# Reading a nanobody interface with an endonuclease domain

The starting design is a nanobody set against an endonuclease domain-containing protein from Pseudomonadota, possibly just one domain of it. All structures and binding outcomes here are computational predictions, and none has been measured.

Target: MGFLKYEKRLTTLARANRKAPTPAENLLWQKVLRSRQFDGHKFHRQKPIGPYVVDFYCAELKLVIEVDGDSHAEQAEYDAQRTAFLGSHGLHVLRYANRDILNNLPSVFEHLQTQLETP

Starting nanobody: QVQLVESGGGLVQAGDSLRLSCAASGRASSLWVQGWFRQALGKEREFVAVIRLGDGNTYYTDSVKGRFTISRDNAKNTVYLQMNSLKPEDTAVYYCARGLPTYGDDPSDLSEYWYWGQGTQVTVSS

Computed backbone of the complex, before any changes:
């Protein structure tokens, strides 16, 4: 029972999710993140971190990017525990709404750039 | 901020043993993976061994299996590399690293690690 066996199940679930991303997730991945397009950084999709599987992750930047559906107050509270857990491990979490990615990707890209220029 | 401090390097003869230590400052967590890479003169930094601090699961590069053993003492936030039957080919600077590679990630990919030590020299003469 080695390191690889335990995580193989989680990786299989993450791969299945990557094969059927939402349109916004796919757009952000294809246009901005994949293949080291964003300043040479390696991004992962559907990365398991503790009890959560995050949409996008970059180890070099210690960054999680989450693509959220339409936000409601109860969804923001639900996400607070997830964000606190990730932050407790030193991860910076950025959240973008589906509609901002689909309808205004240039602004999402510019916001992402500004967040990484200020540590 | 996490600082990683290696110790235990030195000059030894082929067949000897050494024990490296890597003490970490900062937040402890069962999620961390910590271990060792090495870089011989004129070569790329290469993976040696890692251990997940939460469950003790280990992974080794093939050339050290059976000779090197990685272990942890979570109370001291320290990881050890016991290196037995040393060969001249093991001569390198050994770097401690800590990060969050998980199942399916390549533990040998340097970009998966967040924090690095300064390195400790191990020299094995024939």
């Amino acid at each position: 029972m080695g390191f690889l066996k335990y995580e193989k199940r989680l990786t299989t679930l993450a791969r299945a999710n990557r094969k059927a991303p939402t349109p916004a997730e796919n757009l952000l991945w294809q246009k901005v993140l994949r293949s080291r397009q964003f300043d040479g950084h390696k991004f992962h999709r559907q990365k398991p971190i503790g009890p959560y599987v995050v949409d996008f992750y970059c180890a070099e930047l210690k960054l999680v990017i989450e693509v959220d559906g339409d936000s409601h107050a109860e969804q923001a509270e639900y996400d607070a525990q997830r964000t606190a857990f990730l932050g407790s491990h030193g991860l910076h979490v950025l959240r973008y709404a589906n509609r901002d990615i689909l309808n205004n990707l240039p602004s999402v890209f510019e916001h992402l750039q500004t967040q990484l220029e200020t540590p | 901020q996490v600082q990683l401090v290696e110790s235990g390097g030195g000059l030894v003869q082929a067949g000897d043993s050494l024990r490296l230590s890597c003490a970490a400052s900062g937040r402890a967590s069962s999620l961390w993976v910590q271990g060792w890479f090495r870089q011989a003169l004129g070569k790329e930094r290469e993976f040696v061994a890692v251990i997940r601090l939460g469950d003790g699961n280990t992974y080794y590069t093939d050339s050290v299996k059976g000779r090197f053993t990685i272990s942890r003492d979570n109370a001291k936030n320290t990881v050890y590399l016991q290196m037995n039957s040393l060969k001249p080919e093991d001569t390198a600077v050994y770097y401690c690293a800590r990060g969050l590679p998980t199942y399916g990630d390549d533990p040998s990919d340097l970009s998966e690690y967040w924090y690095w030590g300064q390195g400790t020299q191990v020299t094995v003469s024939s």

Numbering runs sequentially along each chain, without an antibody scheme. The nanobody's CDR1 loop sits against the target helix bearing F85 and H89, while CDR2 meets target F3 near the N-terminus. The long CDR3 stretches from that N-terminal segment across target K47, H44 and K42 to the patch around Y57 and K62. Every mutation below is in the binder.

## The loops facing the target's N-terminal segment

Problem: What happens when Y103P puts a proline into CDR3?

Solution: Predicted affinity falls, so the starting design stays. The tyrosine rests against target Y6, E7 and T11, whereas the proline design cannot be placed reliably. Proline restricts the backbone and may distort the loop, though there are no dependable contacts to confirm this.

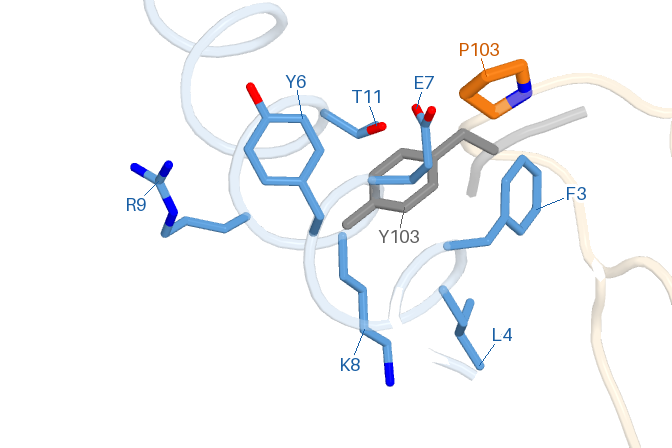
Y103P beside target Y6, E7 and T11, with the old side chain gray, the new one orange and target residues blue. The close-ups each come from a single predicted structure, whose polar contacts are dashed; only those that persist from model to model count as bonds in the text.

Problem: How does a negative charge, Y103E, fare at the same position?

Solution: Predicted affinity rises, and this becomes the best design so far. Glutamate gives up the ring's packing and only grazes target Y6, while binder D109 gains a salt bridge to target R36. The ring therefore seems dispensable, and the benefit may arise elsewhere along the loop.

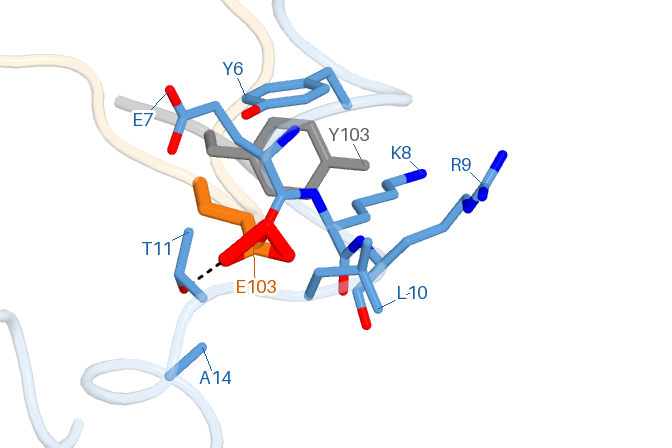
Y103E with target residues Y6 through T11 and A14.

Problem: With E103 in place, what does P101I do in CDR3?

Solution: It brings a predicted gain and is kept. Proline only brushes target F3 and K47, but isoleucine packs against F3, plausibly because a branched hydrocarbon suits an aromatic surface. Elsewhere, binder Y59 meets target L4, and binder Y115 leaves target K62.

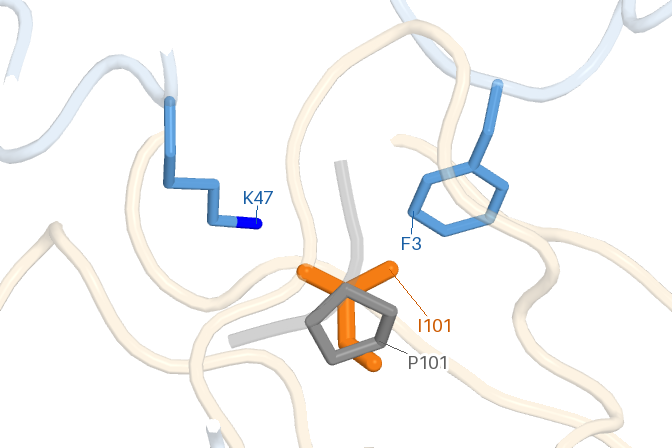
P101I near target F3 and K47.

Problem: Suppose G104D gives a CDR3 glycine an acidic side chain. What follows?

Solution: Predicted affinity is about the same, and G104 stays. Glycine by now barely reaches target Y6. Aspartate forms a salt bridge with target R18, but binder V50 loses its packing against target F3, so the two changes may cancel.

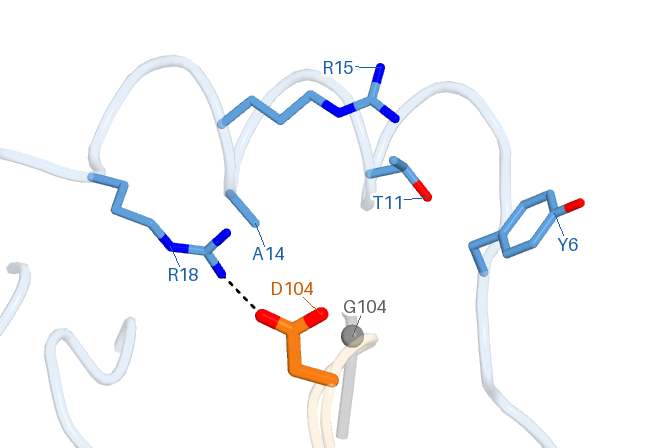
G104D among target Y6, T11, A14, R15 and R18.

Problem: What comes of removing a positive charge from CDR2 with R52Q?

Solution: The mutation is computed to be favorable and joins the best design so far. At this stage arginine only skims target F3, and glutamine finds no lasting partner. The nanobody shifts, bringing its L100 against target Y57, while its L31 leaves target G50 and its V33 and V50 leave target F3. These contacts do not readily explain the gain.

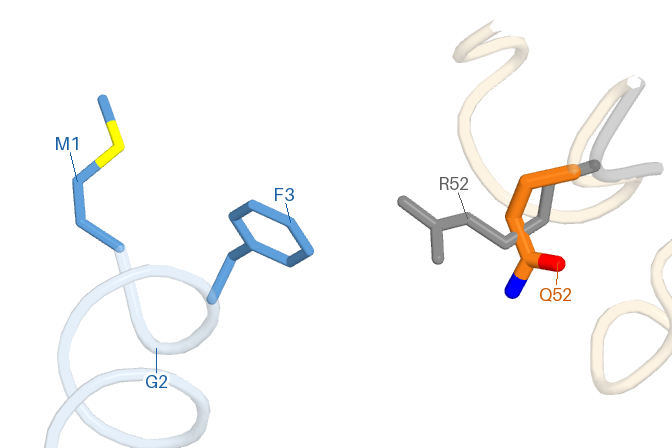
R52Q beside target M1, G2 and F3.

## CDR3 along the target's K42, H44 and K47

Problem: How does the design respond when E112L swaps a CDR3 acid for a hydrocarbon?

Solution: Predicted affinity falls steeply, and E112 stays. Glutamate makes a salt bridge with target K42 and both hydrogen-bonds to and lies against target H44. Leucine can supply neither polar interaction, which may be why no trustworthy pose emerges.

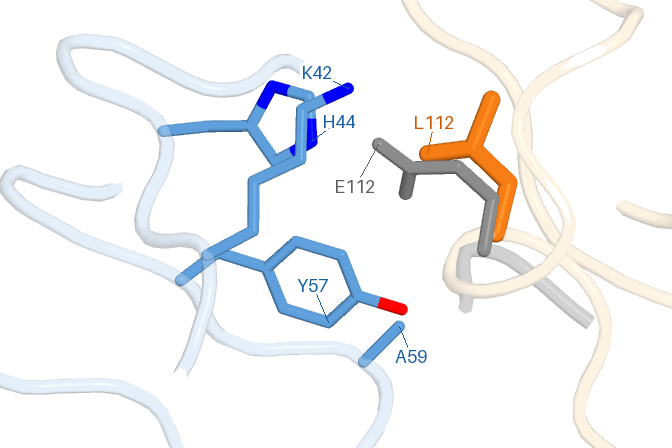
E112L laid onto the earlier design's pose, near target K42, H44, Y57 and A59.

Problem: What if T102Q places a longer polar side chain in CDR3?

Solution: This is predicted to be harmful and is set aside. Threonine hydrogen-bonds to target K47, while glutamine, in a shifted pose, makes only glancing contact with target L4, K47 and P48. Threonine's short reach probably puts its hydroxyl where the bond can form.

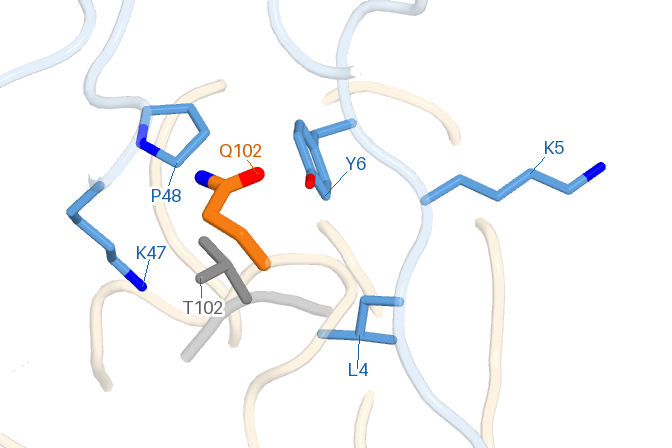
T102Q with target L4, K5, Y6, K47 and P48.

Problem: L100N makes a CDR3 residue polar at a similar size. Which way does the prediction go?

Solution: There is a large predicted loss, so leucine remains. Both residues hydrogen-bond through their backbone to target K47, but asparagine trades packing against target Y57 for a hydrogen bond to the backbone of target P48. The pose moves, rearranging CDR1 contacts and parting binder W114 from target G90. The new bond apparently cannot replace a nonpolar surface.

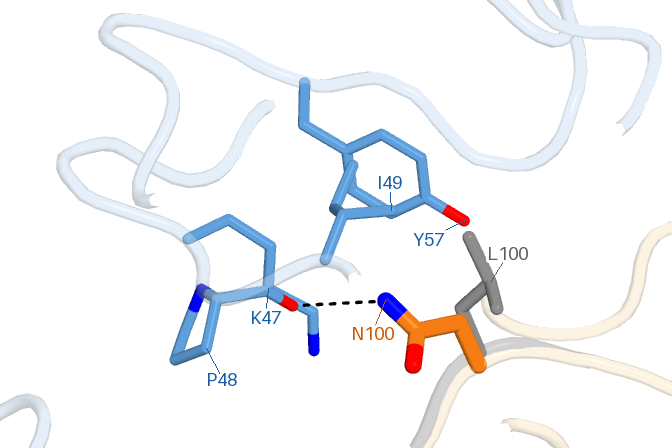
L100N near target K47, P48, I49 and Y57, with the old binder laid onto the new pose.

Problem: Back at position 112, what does a neutral amide, E112N, do?

Solution: Predicted affinity decreases sharply, and the mutation is dropped. Glutamate's links to target K42 and H44 give way to a design with no reliable placement. Since leucine and asparagine both fare badly, the site seems to need glutamate's charge, its reach, or both.

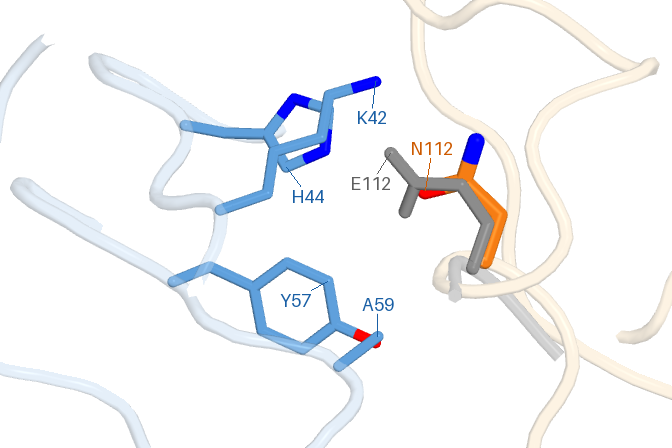
E112N laid onto the earlier design's pose, beside target K42, H44, Y57 and A59.

Problem: What is the effect of lengthening a CDR3 acid by one carbon, D105E?

Solution: It is predicted to be harmless but offers no clear gain, so D105 stays. Either acid hydrogen-bonds to target H44 and forms a salt bridge with target K47. Glutamate also packs against both as the pose adjusts, suggesting some freedom in length.

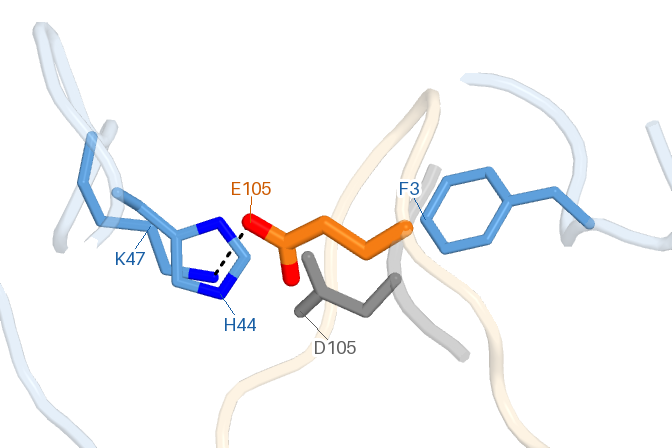
D105E with target F3, H44 and K47.

Problem: And what of a small, neutral side chain there, D105T?

Solution: Predicted affinity falls a long way, and aspartate is retained. Threonine scarcely meets target H44 and K47, giving up both polar interactions. In the altered pose binder L100 also loses its backbone bond to target K47, although binder W114 gains contact with target H89. Taken with D105E, this points to negative charge as the important feature.

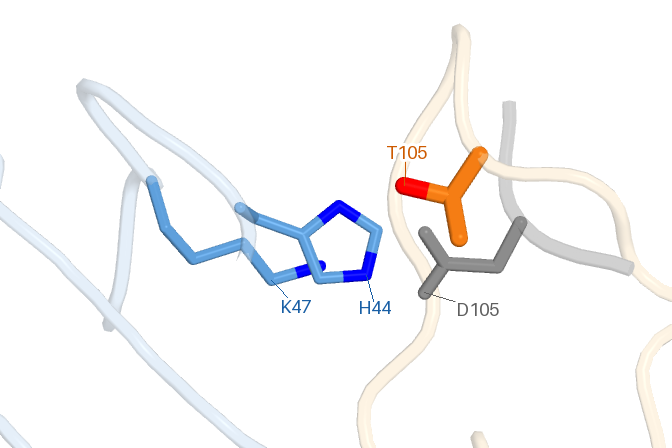
D105T next to target H44 and K47.

## The surface around the target's H89 and Y57

Problem: In CDR1, how does the polar substitution L31Q turn out?

Solution: It is computed to be unfavorable and is not kept. Leucine lies against target F85 and H89. Glutamine instead hydrogen-bonds to the target backbone at P48 and G50 as the nanobody moves. Covering those rings is probably worth more than bonds that must compete with water.

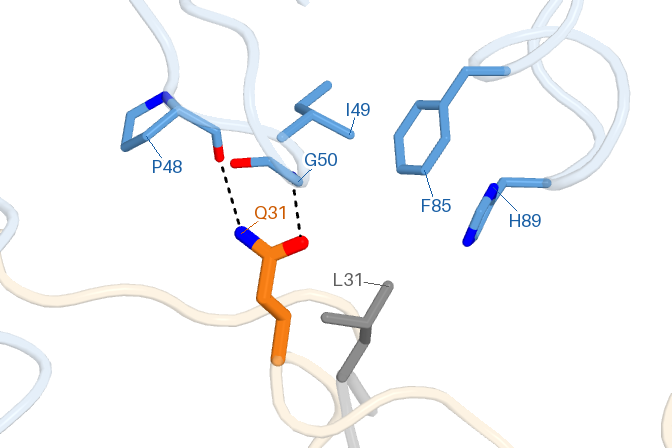
L31Q among target P48, I49, G50, F85 and H89.

Problem: Near the end of CDR3, what happens with a smaller aromatic ring, W114F?

Solution: The predicted loss is large, and the best design so far is unchanged. Tryptophan hydrogen-bonds to target Y57 and packs against target K62, G90 and L91. Phenylalanine contacts target A59 and K62 but has no side-chain donor for that bond. The pose also shifts, breaking hydrogen bonds from binder L100 to target K47 and from binder D105 to target H44.

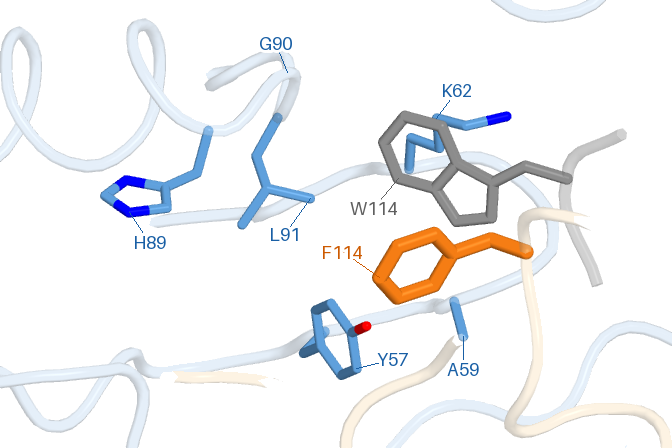
W114F with target Y57, A59, K62, H89, G90 and L91.

Problem: What happens with an amide at that position, W114Q?

Solution: Predicted affinity increases greatly, and the mutation is carried forward. Glutamine keeps the hydrogen bond to target Y57 and packs against target A59 and K62. It adds hydrogen bonds from its own backbone to target K62 and to the backbone of target H89.

As the pose shifts, binder S29 engages target H89 and binder L31 regains target G50, while binder L100 leaves target Y57 and binder D105 loses its bond to target H44. Comparing tryptophan, phenylalanine and glutamine suggests that hydrogen bonding matters more here than aromatic bulk.

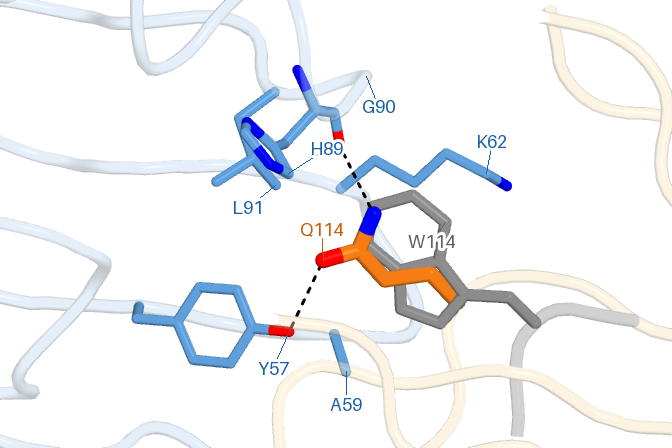
W114Q with target Y57, A59, K62, H89, G90 and L91.

## CDR2 beside the target's F3

Problem: What does a small hydrophobic residue, N57V, do in CDR2?

Solution: Predicted affinity hardly changes, so N57 stays. Asparagine already rests against target F3, and valine keeps that contact while adding target G2. The position seems to accept either chemistry.

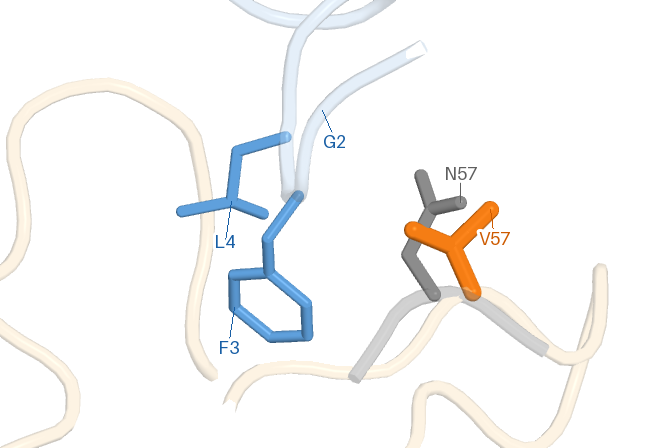
N57V beside target G2, F3 and L4.

## The whole interface

The best design overall carries R52Q/P101I/Y103E/W114Q. Its predicted affinity is far above that of the start, and its interface is modelled with confidence.

Final nanobody: QVQLVESGGGLVQAGDSLRLSCAASGRASSLWVQGWFRQALGKEREFVAVIQLGDGNTYYTDSVKGRFTISRDNAKNTVYLQMNSLKPEDTAVYYCARGLITEGDDPSDLSEYQYWGQGTQVTVSS

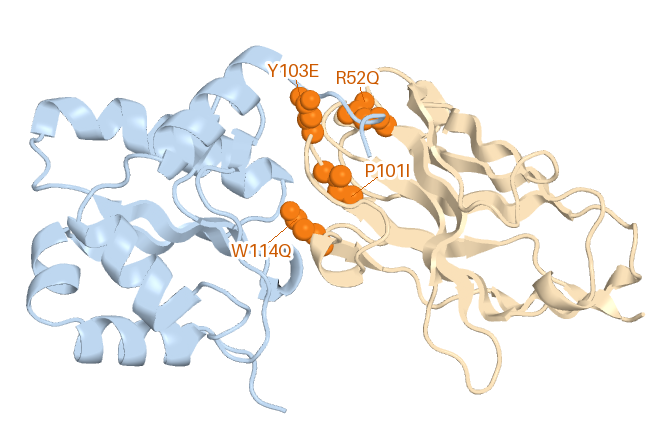
The final complex, with the target pale blue, the binder pale orange and side chains that differ from the start as orange spheres.

The predictions favor a binder that meets the target's basic surface with acids: E112 for target K42 and H44, and aspartate or glutamate at 105 for target K47. Binder D109 also pairs with target R36 and K42, though it is never varied. Alongside these, the predictions favor nonpolar side chains: L31 against target F85 and H89, L100 against target I49 and H89, and I101 by target F3 and L4. Hydrogen bonds are best supplied by a short T102 at target K47 and by Q114 at target Y57 and the nearby backbone. Binder Q52 and E103 are preferred too, despite little direct contact.

The changes to avoid are neutral residues at binder positions 105 and 112, polar amides at 31 and 100, glutamine at 102, proline at 103 and phenylalanine at 114. In these predictions, a new hydrogen bond or salt bridge has to be weighed against the packing it displaces.